Replacements in a nanobody designed against valyl-tRNA synthetase

The target was valyl-tRNA synthetase from Halioglobus, possibly a single domain of it.

Target sequence: MARRDALWDIDRLFIMEEKMRYSPIVLALFAIASQAQDAPIDRNSYCSNIANFAERAMQNRQAGLPPGSQINNIRLYFTTDAEREAANALVESAWKKKQASTPRRQQIQTNRFRDNAEEYCLKGKIFP

Starting nanobody (both chains are numbered sequentially): QVQLQESGGGLVQPGGSLRLSCAASGDSYIFFRMGWYRQAPGHQRELVAVKDNNGRTTYTESVKGRFTISRDNARKMVYLQMNSLKPEDTAVYYCNAKAFSLGDPSPEDYDYWGQGTQVTVSS

Every structure and every effect on binding described here was predicted by computer, and none was measured.

1. The first candidate carried Asp109→Thr, in the binder's CDR3 loop. The aspartate had hydrogen-bonded to the target's Tyr120 and formed a salt bridge with its Lys125. Here is what the replacement did to this binder: it lowered predicted affinity. The candidate could not be placed confidently on the target, and the starting sequence remained the working design. Threonine can hydrogen-bond but has no charge to pair with a lysine, which probably accounted for the loss.

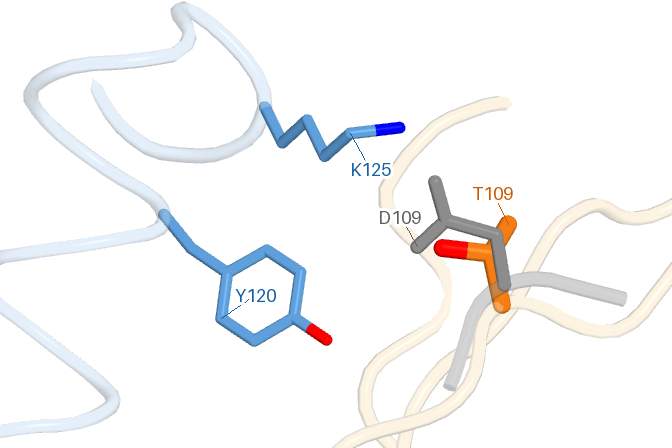
Asp109→Thr beside target Tyr120 and Lys125, with the old side chain in gray, the new one in orange and target residues in blue. The close-ups each come from a single predicted structure, whose polar contacts are dashed; only those that persist from model to model count as bonds in the text.

2. Ser28→Ile changed a CDR1 residue that had only grazed the target's Ser93 and Lys96. The binder bearing it was predicted to underperform the working design and was dropped. No reliable binding arrangement emerged, so the reason is uncertain, but a larger, wholly nonpolar side chain may have sat poorly against this polar stretch of helix.

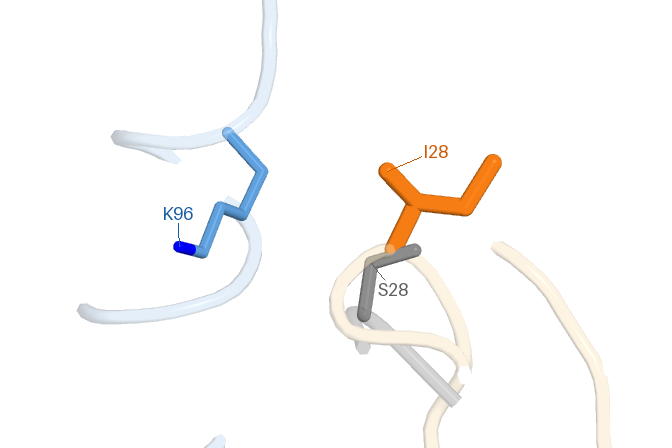
Ser28→Ile near target Lys96.

3. In CDR2, Asn54→Ser shortened a side chain that had rested against the target's Pro128. Set against the working design, this candidate came out about level in the prediction and was not kept. The serine made no consistent contact with the target, which suggested that the touch on Pro128 had been worth little.

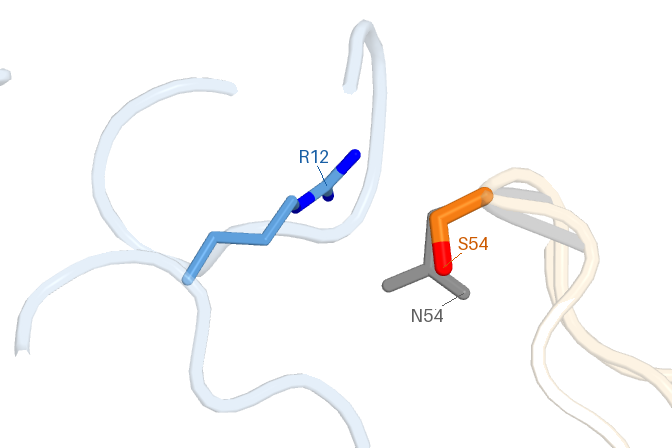
Asn54→Ser with target Arg12, the old binder superimposed on the new pose.

4. Phe100→Tyr added a hydroxyl to a CDR3 ring that had packed against the target's Tyr120, Lys125 and Ile126. The replacement reduced predicted affinity and was discarded. The model found no convincing pose. The site may have lacked room for a longer side chain, or a partner for a partly buried hydroxyl.

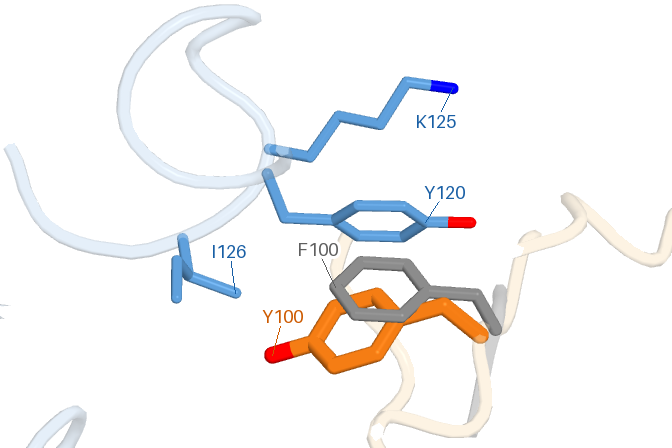
Phe100→Tyr among target Tyr120, Lys125 and Ile126.

5. Ser101→Asp put a negative charge at a CDR3 position that had made no lasting contact with the target. The binder bearing it outperformed the working design in the prediction and took its place. Asp101 formed a salt bridge with Lys97, in a target loop. CDR1 also shifted: the binder's Asp27 traded its packing and salt bridge with target Lys96 for a backbone hydrogen bond, and Ser28 gained a backbone hydrogen bond to target Ser93. The new charge pair was the likeliest source of the gain, apparently outweighing a close approach between the positive charges of binder Lys76 and target Lys96.

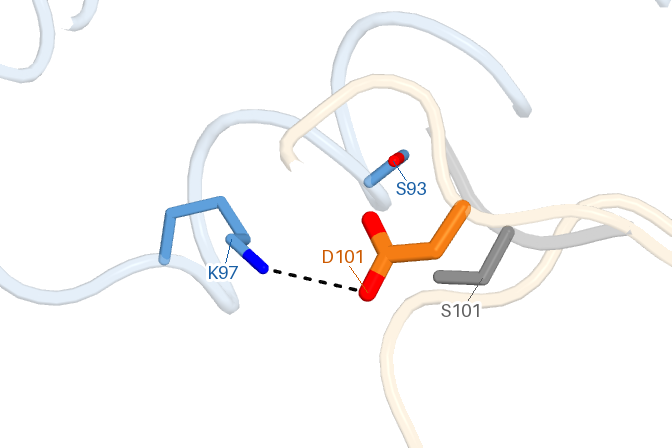
Ser101→Asp with target Ser93 and Lys97.

6. Asp109→Ser returned to the CDR3 aspartate that bonded to the target's Tyr120 and Lys125. Against the working design, which now included Asp101, this candidate was predicted to fall far short, and the aspartate stayed. Its position on the target was unresolved. Serine and threonine both offer a hydroxyl and neither had sufficed, pointing to a need for the carboxylate's charge and perhaps its reach.

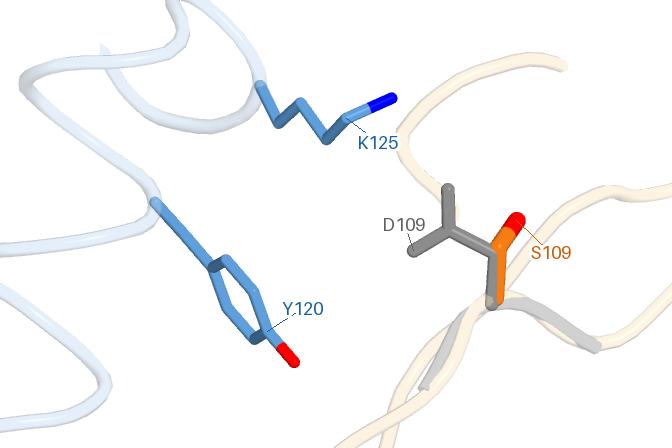
Asp109→Ser beside target Tyr120 and Lys125.

7. Leu102→Gln altered a CDR3 residue nestled among the target's helical residues Leu90, Phe113, Asn116, Ala117 and Tyr120, with a backbone hydrogen bond to Asn116. Here the effect was a steep drop in predicted affinity, and the leucine was retained. No trustworthy complex was obtained. Glutamine is close to leucine in size, but burying its amide in a mostly hydrophobic pocket would mean giving up bonds to water with little in return.

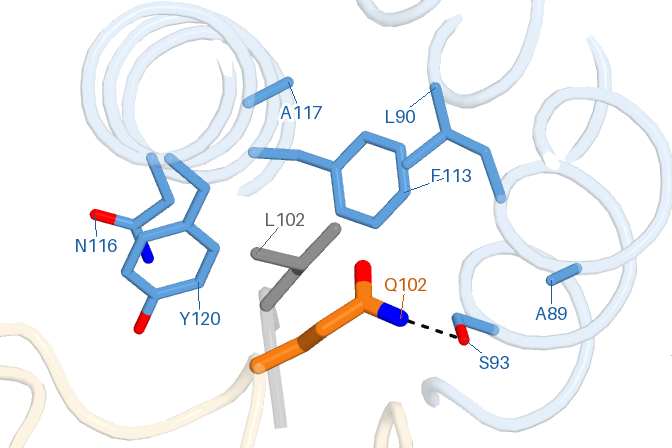
Leu102→Gln among target residues including Leu90, Phe113, Asn116, Ala117 and Tyr120.

8. Phe100→Leu exchanged the ring lying against the target's Tyr120, Lys125 and Ile126 for a smaller aliphatic group. The binder bearing it was predicted to perform like the working design, which stayed unchanged. Leucine touched the same residues, so an aromatic ring seemed unnecessary. Elsewhere, the backbone hydrogen bonds from binder Asp27 and Ser28 disappeared, as did the unfavorable approach of binder Lys76 to target Lys96.

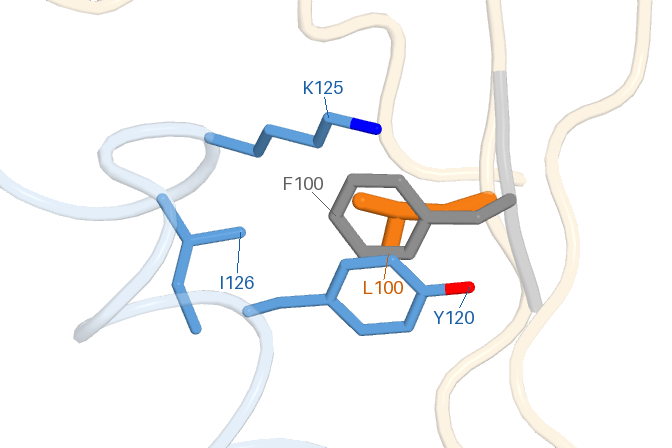
Phe100→Leu among target Tyr120, Lys125 and Ile126.

9. This candidate combined Phe32→Tyr in CDR1 with Pro105→Asp and Glu108→Asp in CDR3. On the target, Phe32 had leaned on Lys125, Pro105 had lain against Arg112, and Glu108 had just brushed Tyr120. As a set, the replacements roughly matched the working design in predicted binding and were not adopted. Tyr32 and Asp108 behaved like their predecessors. Asp105 still packed against Arg112, and added salt bridges to target Lys97 and Arg112 and a backbone hydrogen bond to Asn116. However, binder Leu102 lost its own bond to Asn116 and its contact with Tyr120, and binder Ile30 left target Ser93. Gains and losses may have cancelled, though the individual effects could not be separated.

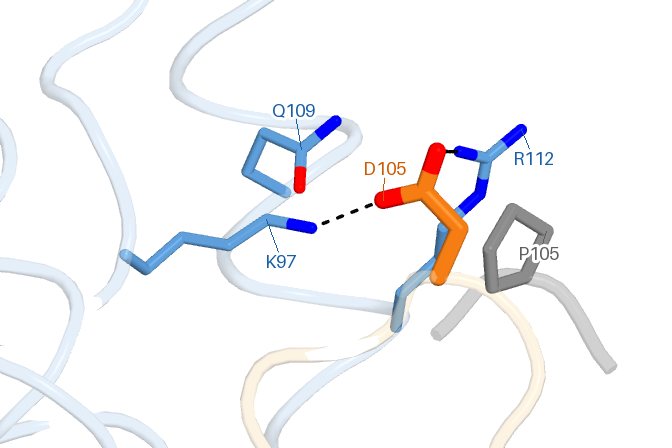
Pro105→Asp with target Lys97, Gln109 and Arg112.

10. Asn53→Gly removed a CDR2 side chain that had hydrogen-bonded to the backbone of the target's Lys125. This weakened predicted binding, so the asparagine stayed. Glycine made no stable contact, and although binder Asn54 settled against target Pro128, the backbone bonds from binder Asp27 and Ser28 were lost, along with the close approach of the two lysines. The missing amide, or the extra flexibility of glycine, probably loosened the hold on the target's terminal loop.

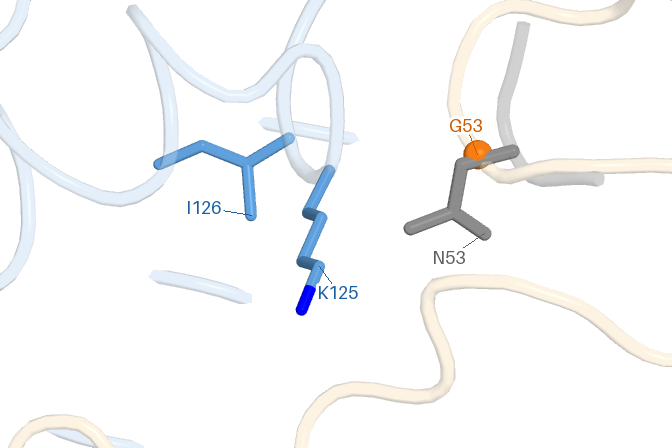
Asn53→Gly near target Lys125 and Ile126.

11. Gly103→Trp introduced the largest side chain at a CDR3 position that had lightly touched the target's Lys97, Gln109, Arg112, Phe113 and Asn116. The binder bearing it was predicted to underperform the working design by a wide margin and was set aside. It could not be docked with confidence. With so many neighbors already near the glycine, there was probably no space for an indole, and the loop may also have depended on backbone angles that glycine adopts easily.

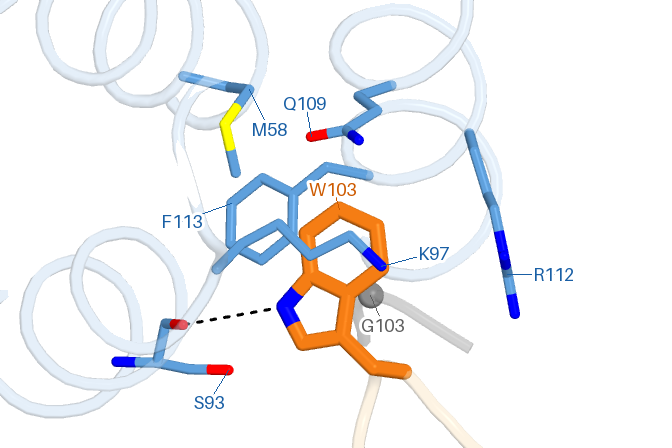
Gly103→Trp among target residues including Lys97, Gln109, Arg112 and Phe113.

12. In CDR1, Ile30→Arg replaced a residue that had sat against the target's Ser93 and Ile126. Its predicted standing was far below that of the working design, and it was not kept. The model settled on no dependable pose. A long, charged side chain likely disrupted a compact nonpolar contact, and may have been repelled by the nearby target Lys96.

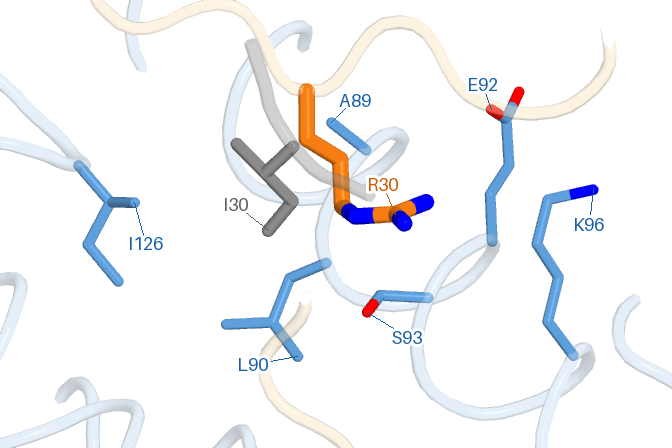
Ile30→Arg among target residues including Leu90, Ser93, Lys96 and Ile126.

13. Asp27→Gln and Ser28→Glu in CDR1 came together with Leu102→Ser in CDR3. Asp27 had made a backbone hydrogen bond to the target's Lys96, Ser28 had made one to Ser93 while contacting Ser93 and Lys96, and Leu102 had filled the pocket around Phe113. Together they sharply lowered predicted affinity, and all were discarded. The binder's placement was again uncertain. Losing the leucine was a plausible cause, given the result with glutamine there, but the CDR1 replacements could also have contributed.

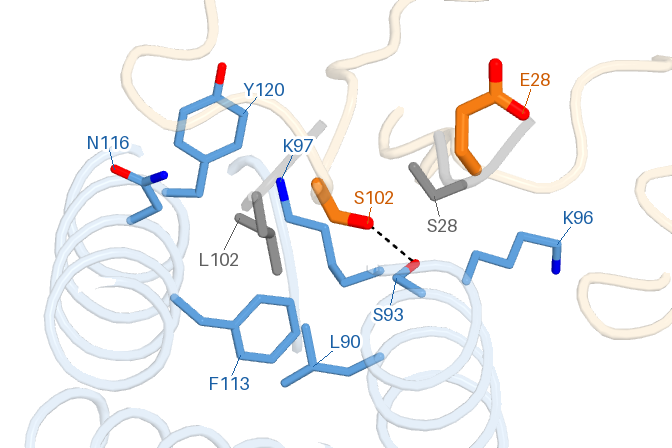
Leu102→Ser and Ser28→Glu with target residues including Leu90, Ser93, Lys96, Phe113 and Tyr120.

14. Phe100→Val placed a short, branched side chain where the CDR3 ring had met the target's Tyr120, Lys125 and Ile126. The binder bearing it was predicted to outperform the working design by far, and succeeded it. Valine touched only Tyr120. Binder Asn54 gained contact with target Pro128, but Ile30 left target Ile126, Asn53 lost its bond to the Lys125 backbone, and Pro107 lost its backbone bond to Tyr120. These contacts did not explain so large a gain. Since tyrosine had been worse than phenylalanine, leucine similar and valine much better, one possibility was that less bulk let the loop seat more comfortably.

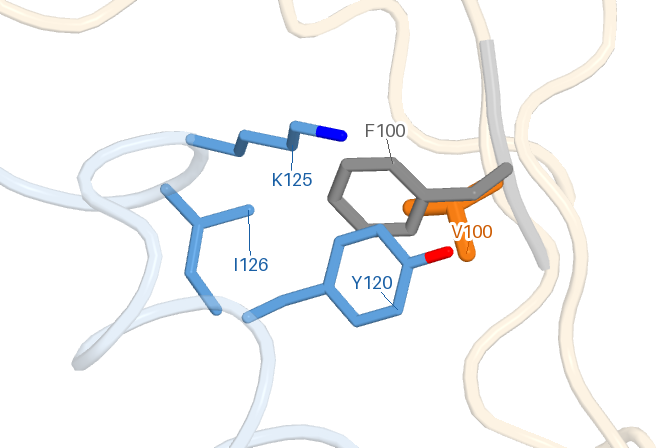
Phe100→Val with target Tyr120, Lys125 and Ile126.

15. Ser28→Thr and Phe31→Ile in CDR1 were combined with Glu108→Arg in CDR3. Ser28 had made a backbone hydrogen bond to the target's Ser93 and packed against Lys96, Phe31 had had no regular partner, and Glu108 had only skimmed target Tyr120. The set came out ahead in predicted binding and became the working design. Thr28 kept the serine's contacts and also reached target Lys97, while Ile31 remained unengaged and Arg108 marginal. Binder Phe32 gained packing against target Ile126 and Asp109 a backbone bond to Tyr120, although Leu102 lost contact with Tyr120. Threonine may have added packing while keeping the hydroxyl that isoleucine lacked, but no replacement here was tested alone.

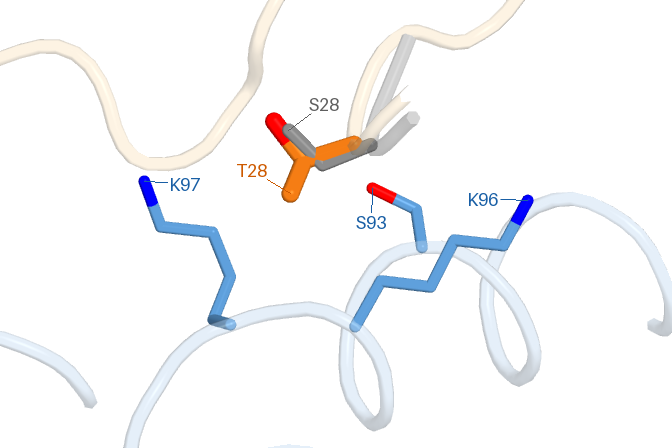
Ser28→Thr beside target Ser93, Lys96 and Lys97.

The best design overall carried Ser28→Thr, Phe31→Ile, Phe100→Val, Ser101→Asp and Glu108→Arg. It was predicted to bind far better than the starting nanobody, with a confidently modelled interface.

Final sequence: QVQLQESGGGLVQPGGSLRLSCAASGDTYIIFRMGWYRQAPGHQRELVAVKDNNGRTTYTESVKGRFTISRDNARKMVYLQMNSLKPEDTAVYYCNAKAVDLGDPSPRDYDYWGQGTQVTVSS

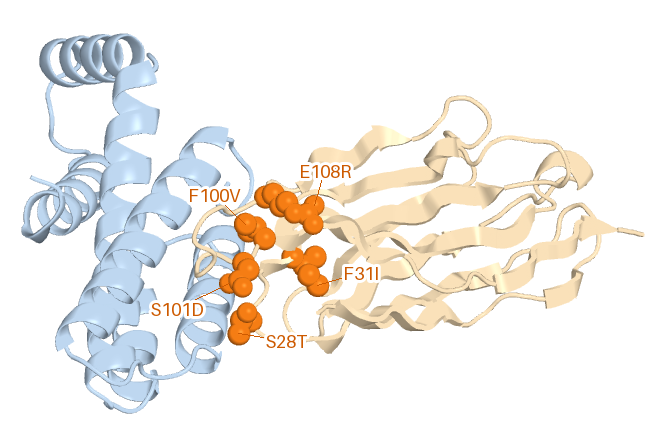
The whole final complex, with the target in pale blue, the binder in pale orange and the side chains that differ from the start as orange spheres.

For this target, the predictions favored a CDR3 that combined a hydrophobic anchor with well-placed acidic residues. Binder Leu102 lay against target Phe113, Asn116 and Ala117, with a small nonpolar valine at 100 against target Tyr120 and glycine in the tight space at 103. Binder Asp101 paired with target Lys97, and Asp109 with target Lys125 and Tyr120. Further salt bridges from binder position 105 brought no net gain in the combination tried.

Around that core, the predictions favored a nonpolar Ile30 against target Leu90 and Ser93, a small hydroxyl-bearing residue at binder position 28, and Asn53, which in the final model bonded to the backbone of target Ile126. Binder position 54 tolerated serine. Framework residues Asn73 and Lys76 also reached target Glu85 and Glu92, respectively, but were never varied. The changes the predictions argued against were polar residues at 102, loss of the charge at 109, added bulk at 100 or 103, arginine at 30, isoleucine at 28 and glycine at 53.